# A nanobody against a Francisella DUF4440 protein

The target is a DUF4440 domain-containing protein from Francisella, or possibly one domain of it.

Target sequence: MTFLSQTLLDLEKSLLSSKTRFDYKYMSEILTNDFREFGKSGKAYTKQDILQSLLSPIKINLEIINNSFKVNLLEEHIILVTYMTINKYNNQKHNRSSIWVGLNNKWKIKFHQGTTIEG

Its site combines the N-terminal residues T2 to T7, a strand from V71 to E75, the following loop at E76 and H77, and the stretch from N104 to W107.

Starting nanobody: EVQLVESGGGTVQPGGSLRLSCEVSGTISNKRIYGWDRQAPGKQRELVATIAGDSFRTYADSVKGRFAISRDKDKNTVYLEMNNLKPEDTAVYYCDVFWRVYGTTFAEESWGQGTQVTVSS

The two are predicted to dock like this:
Amino acid sequence: MTFLSQTLLDLEKSLLSSKTRFDYKYMSEILTNDFREFGKSGKAYTKQDILQSLLSPIKINLEIINNSFKVNLLEEHIILVTYMTINKYNNQKHNRSSIWVGLNNKWKIKFHQGTTIEG
Amino acid sequence: EVQLVESGGGTVQPGGSLRLSCEVSGTISNKRIYGWDRQAPGKQRELVATIAGDSFRTYADSVKGRFAISRDKDKNTVYLEMNNLKPEDTAVYYCDVFWRVYGTTFAEESWGQGTQVTVSS
């Protein structure tokens, strides 16, 4: 794992941690204003949808599968990451992708999508 | 093929300043992010500063306002200006480059041997 890759991995893990994922200040700062997420059901979420979800925190049972994390440098300040997660409770796996952008001297997440792996 | 050589480390009293240099040789693609990492004894390696392009810079909270990263494209050199140094800045500092592999968008990282910075009273 390269060191910048580890930084991006830690940022993704923060979005899977109940402490940081349901922290309003943290989430408001890490999401771009035009953030979009396509959920596994096909529902689309905006930044405001994500921030509203903080009112109903849930236990997150997802872990990133070791050695699945890949980093693509699309431009010097635009990074695509891809990885797999496993749900610790039911062993369901998902393929995931995120776009991170450099804005205001910080890396912010612009896009996330998870797709269920059938099998 | 890609080599990074750090220089400019040394021993300085608290409140002092140092300028680290990193000379980069070899051929890498034009999509790249340079950075400085550090590792203190018994601690995990941490990212200190990055620079992408001419103006996008990030800094660890612990060094923000005291350290400044810059580059000289003509000399293929990356710098870290370190001011108001504190004992907790004592570490081996590594220059690195995160760069796009030719023919893909996948990224690789290369780093140097490191240079020691010691801040002691």

All structures and binding outcomes here are computational predictions, and none comes from an experiment. Numbering runs sequentially along each chain, without an antibody scheme. Mutations are always in the nanobody, and each variant is compared with the parent sequence, the best design up to that point.

## CDR1 and CDR2 beside the target's loops

N30->Q, in CDR1, is predicted to be tolerated, with binding about unchanged. Both amides only graze the target's E76, so the extra length has little to act on.

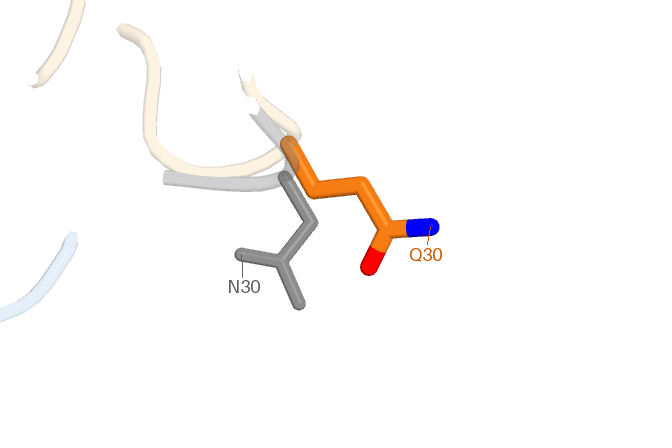
N30->Q, with no target residue near enough to draw; close-ups show old side chains in gray, new ones in orange and target residues in blue. In every panel, a dashed line is a polar contact in that particular model; only those that persist from model to model count as bonds in the text.

T58->F, in CDR2, makes no appreciable difference to predicted binding. Threonine brushes the target's N105, K106 and W107, whereas phenylalanine brushes only N105, and the nanobody's F56 loses contact with the target's L103. The ring finds no new packing, and the parent stays.

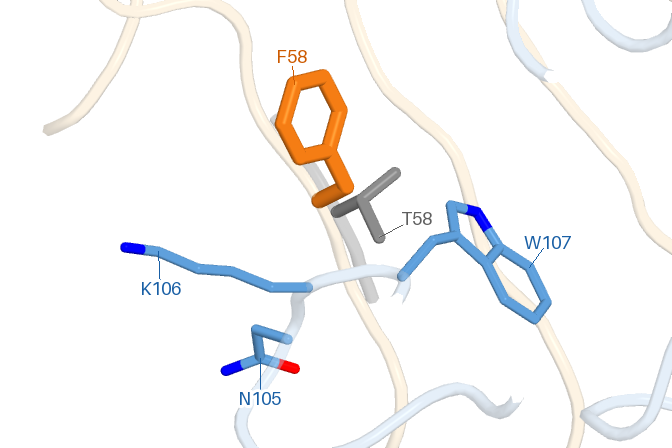
T58->F beside target N105, K106 and W107.

## The V71 to E75 strand and its surroundings

T105->I, in CDR3, is predicted to bind far more weakly. Threonine pairs its backbone with the target's L73, lies against N72 and L74, and hydrogen-bonds to N72. The variant has no reliable pose to inspect, but a larger, wholly nonpolar side chain may be a poor match for this partly polar strand edge.

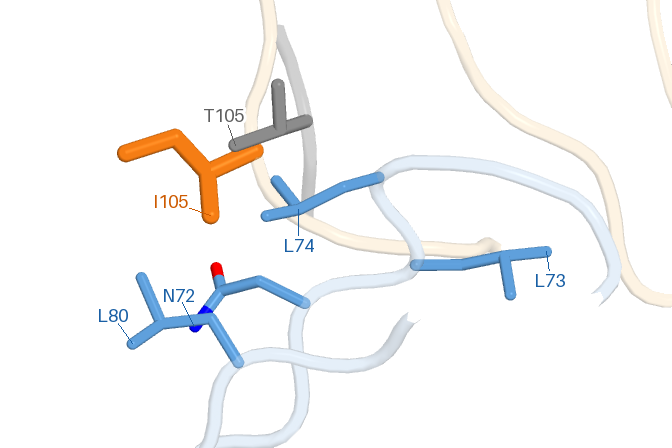
T105->I with target N72, L73, L74 and L80.

N30->K/R100->Y is expected to be a weaker binder, and its placement is uncertain. N30 hardly meets the target, while R100 in CDR3 rests on the target's L73 and hydrogen-bonds to the backbone of L73 and L74. Losing arginine's long reach and hydrogen-bond donors is a plausible cause, though the lysine could contribute.

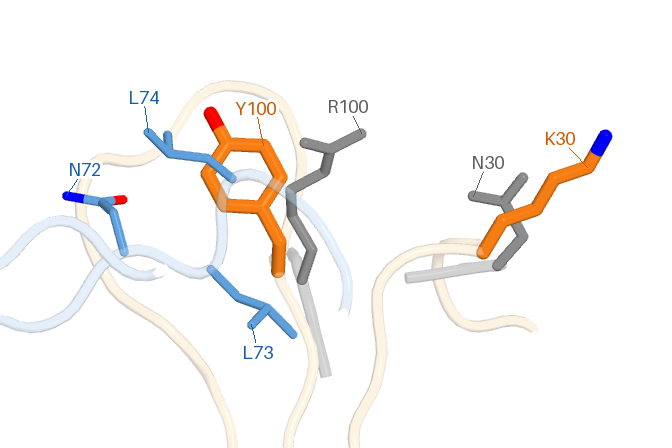
R100->Y and N30->K with target N72, L73 and L74.

A52->N/G53->Y/F56->W is predicted to be severely damaging. In the parent's CDR2, A52 touches the target's E76, the G53 backbone hydrogen-bonds to it, and F56 lies across the target's G102 to W107 segment. Enlarging all three may crowd this face, but no dependable pose emerges and no single mutation can be blamed.

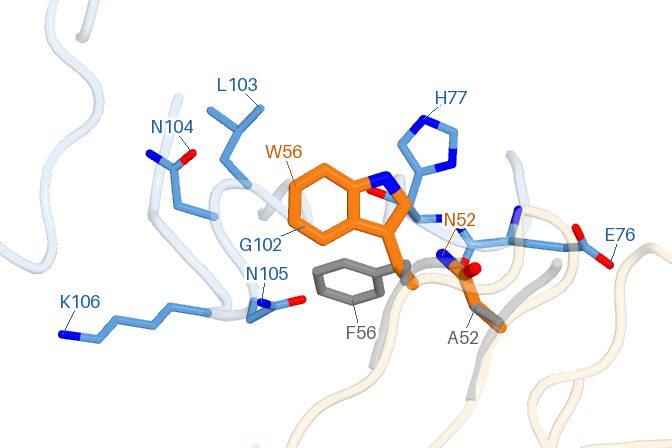
F56->W and A52->N, with the variant laid onto the earlier design's pose, near target E76, H77 and G102 to K106.

F106->R, in CDR3, is predicted to bind more tightly and becomes the parent sequence. Phenylalanine leans on the target's N72, whereas arginine makes a backbone hydrogen bond to it. A flexible, charged side chain probably suits this polar surface better than a ring and may let the main chain settle.

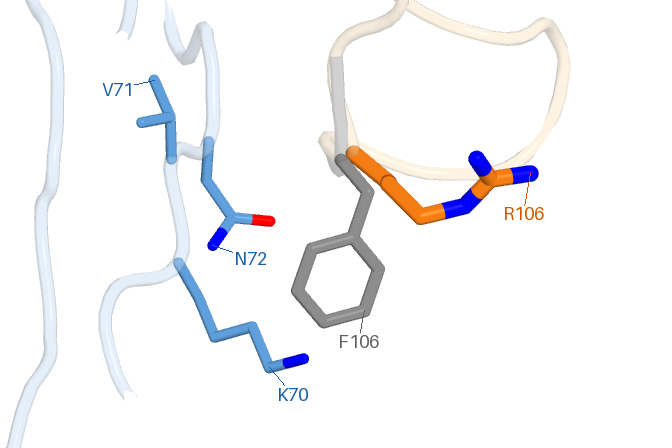
F106->R beside target K70, V71 and N72.

S29->T, in CDR1, is predicted to be neutral and is not kept. Neither residue holds a lasting contact with the target. Contacts shift elsewhere, with the nanobody's F98 gaining the target's F3 and its R45 losing it, to no net effect.

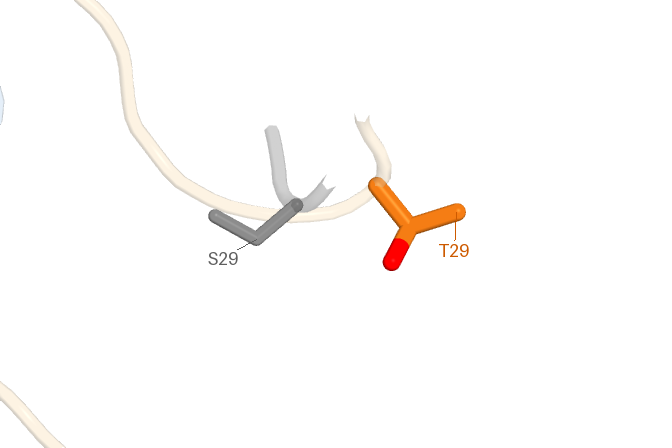
S29->T, with no target residue within drawing distance.

## The CDR2 face and the N-terminal patch

A52->Q/T58->I is predicted to bind more weakly. Both new side chains add packing: Q52 reaches the target's W107 as well as E76, and I58 settles against N105, K106 and W107. However, the nanobody's G53 loses its backbone hydrogen bond to E76, and its F56 leaves the target's K106 and W107. The added bulk may displace neighbouring contacts.

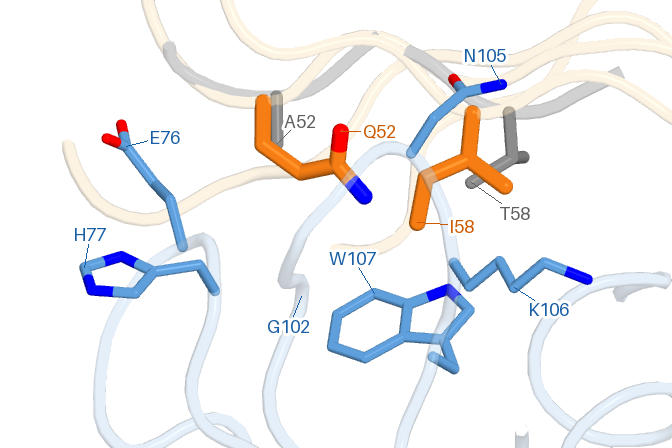
T58->I and A52->Q with target E76, H77, N105, K106 and W107.

S55->N/F98->R is expected to be a much weaker binder, with no trustworthy pose. S55 in CDR2 only skims the target's N105, but F98 in CDR3 sits on the hydrophobic patch of target L4, V71 and L73. Burying a charge there is the likelier problem, although the mutations are not tested separately.

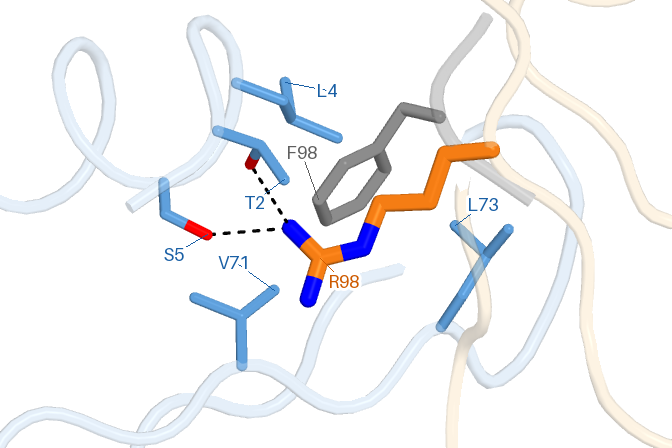
F98->R among target L4, S5, V71 and L73.

F98->L is predicted to be advantageous and is carried forward. Of the target's L4, V71 and L73, leucine retains only L4, so local contacts do not explain the gain. The smaller side chain may let the nanobody reseat: its T58 now packs against the target's N105 and K106, and framework D61 forms a salt bridge with that lysine, while some other contacts lapse.

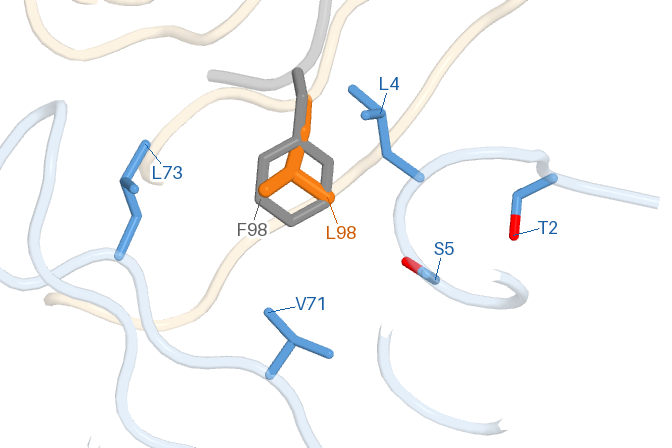
F98->L among target L4, S5, V71 and L73.

L98->M/R100->I/E109->F is predicted to bind far more weakly, and its pose cannot be resolved with confidence. Methionine keeps position 98 hydrophobic, but the other mutations remove polar groups from CDR3. R100 bonds to the target backbone at L73 and L74, and E109 to T2, S5 and the backbone of L4 and S5. Hydrophobic side chains cannot supply those bonds, which may account for the drop.

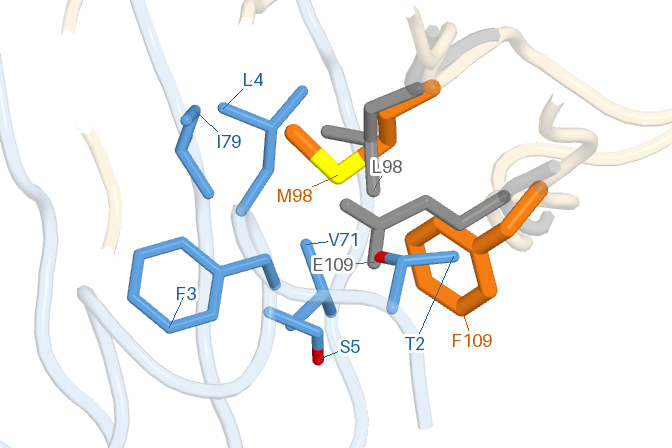
E109->F and L98->M with target T2 to S5, V71 and I79.

D96->K, at the base of CDR3, is predicted to be tolerated but is not adopted. Lysine keeps aspartate's contact with the target's F3, and also packs against and hydrogen-bonds to T2. Neither the added contacts nor the reversed charge seems to matter much.

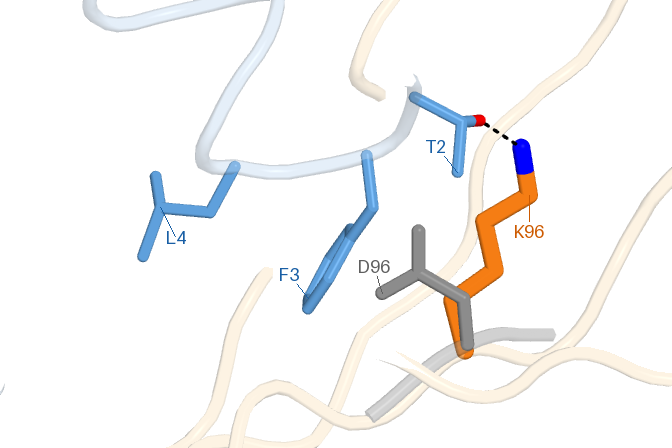
D96->K beside target T2, F3 and L4.

## The E76 loop and the adjoining strands

G53->R/F56->S/R106->K is expected to be a stronger binder and replaces the parent. By now G53 only grazes the target's E76, whereas arginine packs against it and adds a salt bridge and a backbone hydrogen bond. The nanobody's K31, R32 and I33 also gain contacts with target E75 or E76. S56 gives up phenylalanine's packing on target G102, L103 and N105, and the new K106 keeps the backbone bond to target N72. Charge pairing at E76 is an appealing explanation, but its share is not isolated.

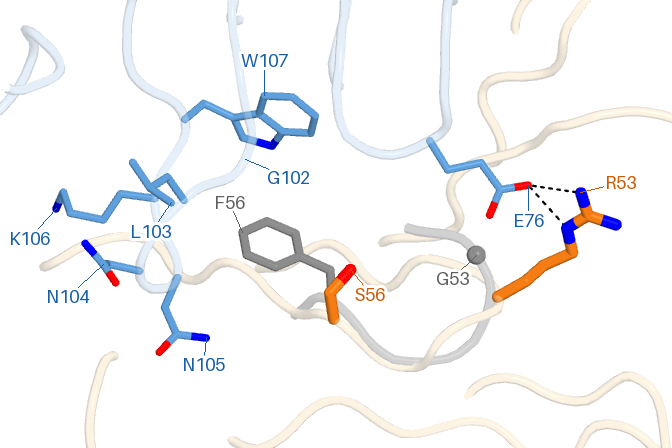
F56->S and G53->R with target E76 and G102 to W107.

K106->R leaves predicted binding essentially unchanged, so lysine stays. Both residues make the backbone hydrogen bond to the target's N72. This reversal suggests that the preceding gain comes from the CDR2 mutations.

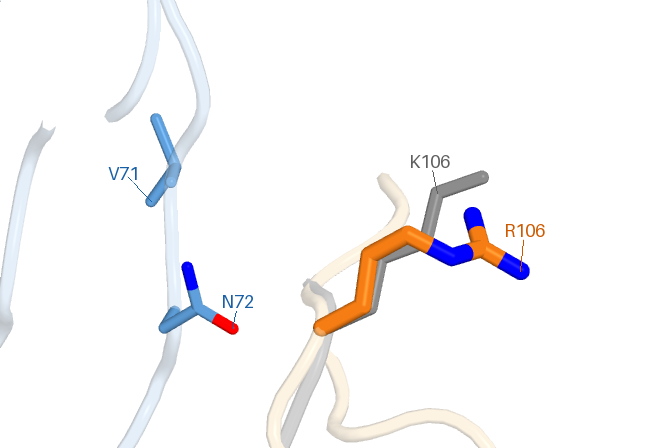
K106->R beside target V71 and N72.

R57->N/L98->M is predicted to bind more tightly, and both mutations enter the parent sequence. N57 in CDR2 keeps arginine's backbone hydrogen bond to the target's N105 and adds one through its side chain. L98 currently touches target F3, L4 and L73, and methionine extends this to S5 and V71, perhaps because its unbranched chain moulds to the patch. Either mutation could be responsible.

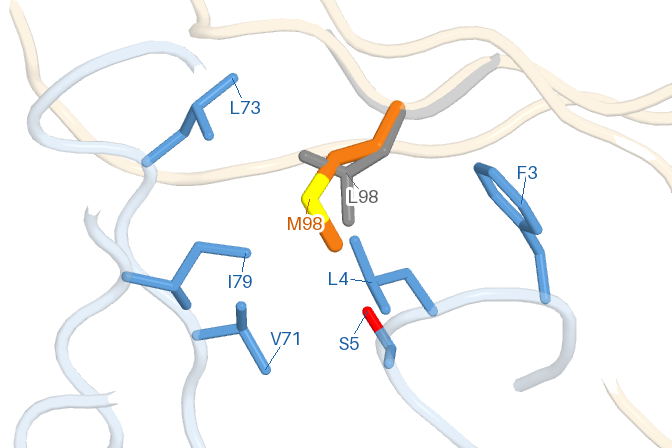
L98->M among target F3, L4, S5, V71, L73 and I79.

I33->L/R100->K is predicted to be strongly damaging, conservative as both changes look. I33 in CDR1 packs against the target's L4, L73, E76 and W107, and leucine trades L73 for H77. K100 still lies on target L73 but lacks arginine's hydrogen bond to the L74 backbone, and the nanobody's T50 and M98 lose the target's F3. Exact shape may matter at either position or both.

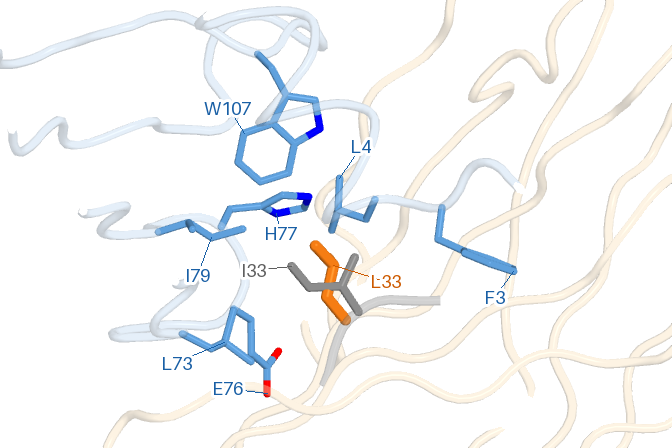
I33->L with target L4, L73, E76, H77 and W107.

K31->N, in CDR1, is expected to give a weaker binder. Lysine packs against the target's E75 and E76 and forms a salt bridge with E75, while the shorter, neutral asparagine makes only glancing contact. This acidic spot appears to reward a long, positively charged side chain.

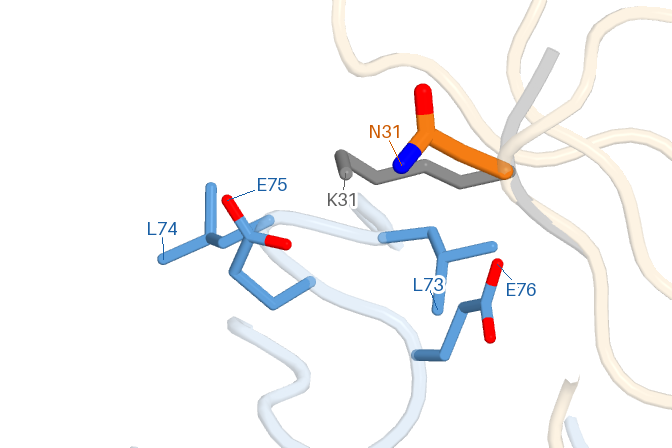
K31->N beside target L73 to E76.

T105->N is predicted to be tolerated, without a gain, and threonine stays. Asparagine preserves backbone pairing with the target's L73 and packing on N72 and L74, although hydrogen bonds to N72 from nanobody positions 105 and 106 disappear. Given the isoleucine result, a compact polar side chain seems more important than threonine's particular bond.

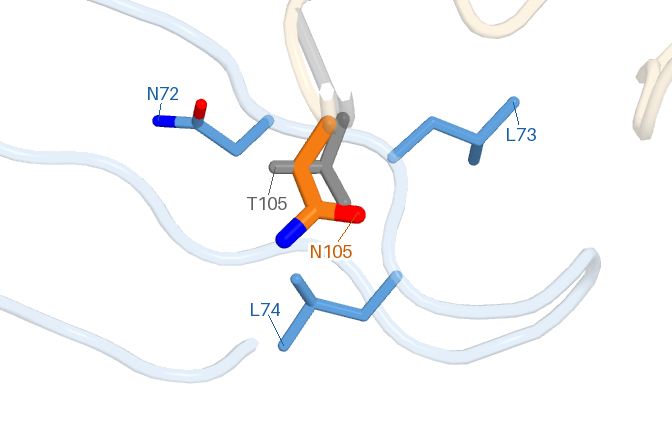
T105->N with target N72, L73 and L74.

## The whole interface

The best design carries G53->R/F56->S/R57->N/F98->M/F106->K. It is predicted to bind far more tightly than the starting nanobody, with a confidently modelled interface.

Final nanobody: EVQLVESGGGTVQPGGSLRLSCEVSGTISNKRIYGWDRQAPGKQRELVATIARDSSNTYADSVKGRFAISRDKDKNTVYLEMNNLKPEDTAVYYCDVMWRVYGTTKAEESWGQGTQVTVSS

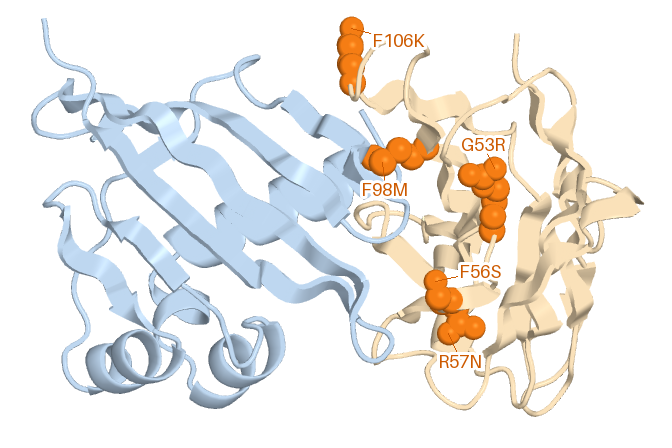
The final complex, with the target in pale blue, the nanobody in pale orange and side chains that differ from the start as orange spheres.

Along the target's V71 to L74 strand, the predictions favor backbone pairing through nanobody positions 105 and 107, with a compact polar residue at 105 and lysine or arginine at 106. They also favor keeping R100 and E109, which bond to the target backbone, though these are only ever replaced alongside other mutations.

On the hydrophobic surface around target F3, L4 and L73, the predictions favor aliphatic side chains: isoleucine at nanobody position 33, and methionine or leucine over phenylalanine at 98. The target's acidic E75 and E76 appear to want long positive partners, supplied by K31 and R53. Its N105 to W107 stretch is met by the nanobody's polar N57 and T58, with D61 pairing with the target's lysine.

The predictions argue against isoleucine at nanobody position 105 and against losing the lysine at 31. On the less certain evidence of combined mutations, they also discourage a charge at 98, hydrophobic replacements at 100 and 109, and enlarging position 52 together with other CDR2 residues.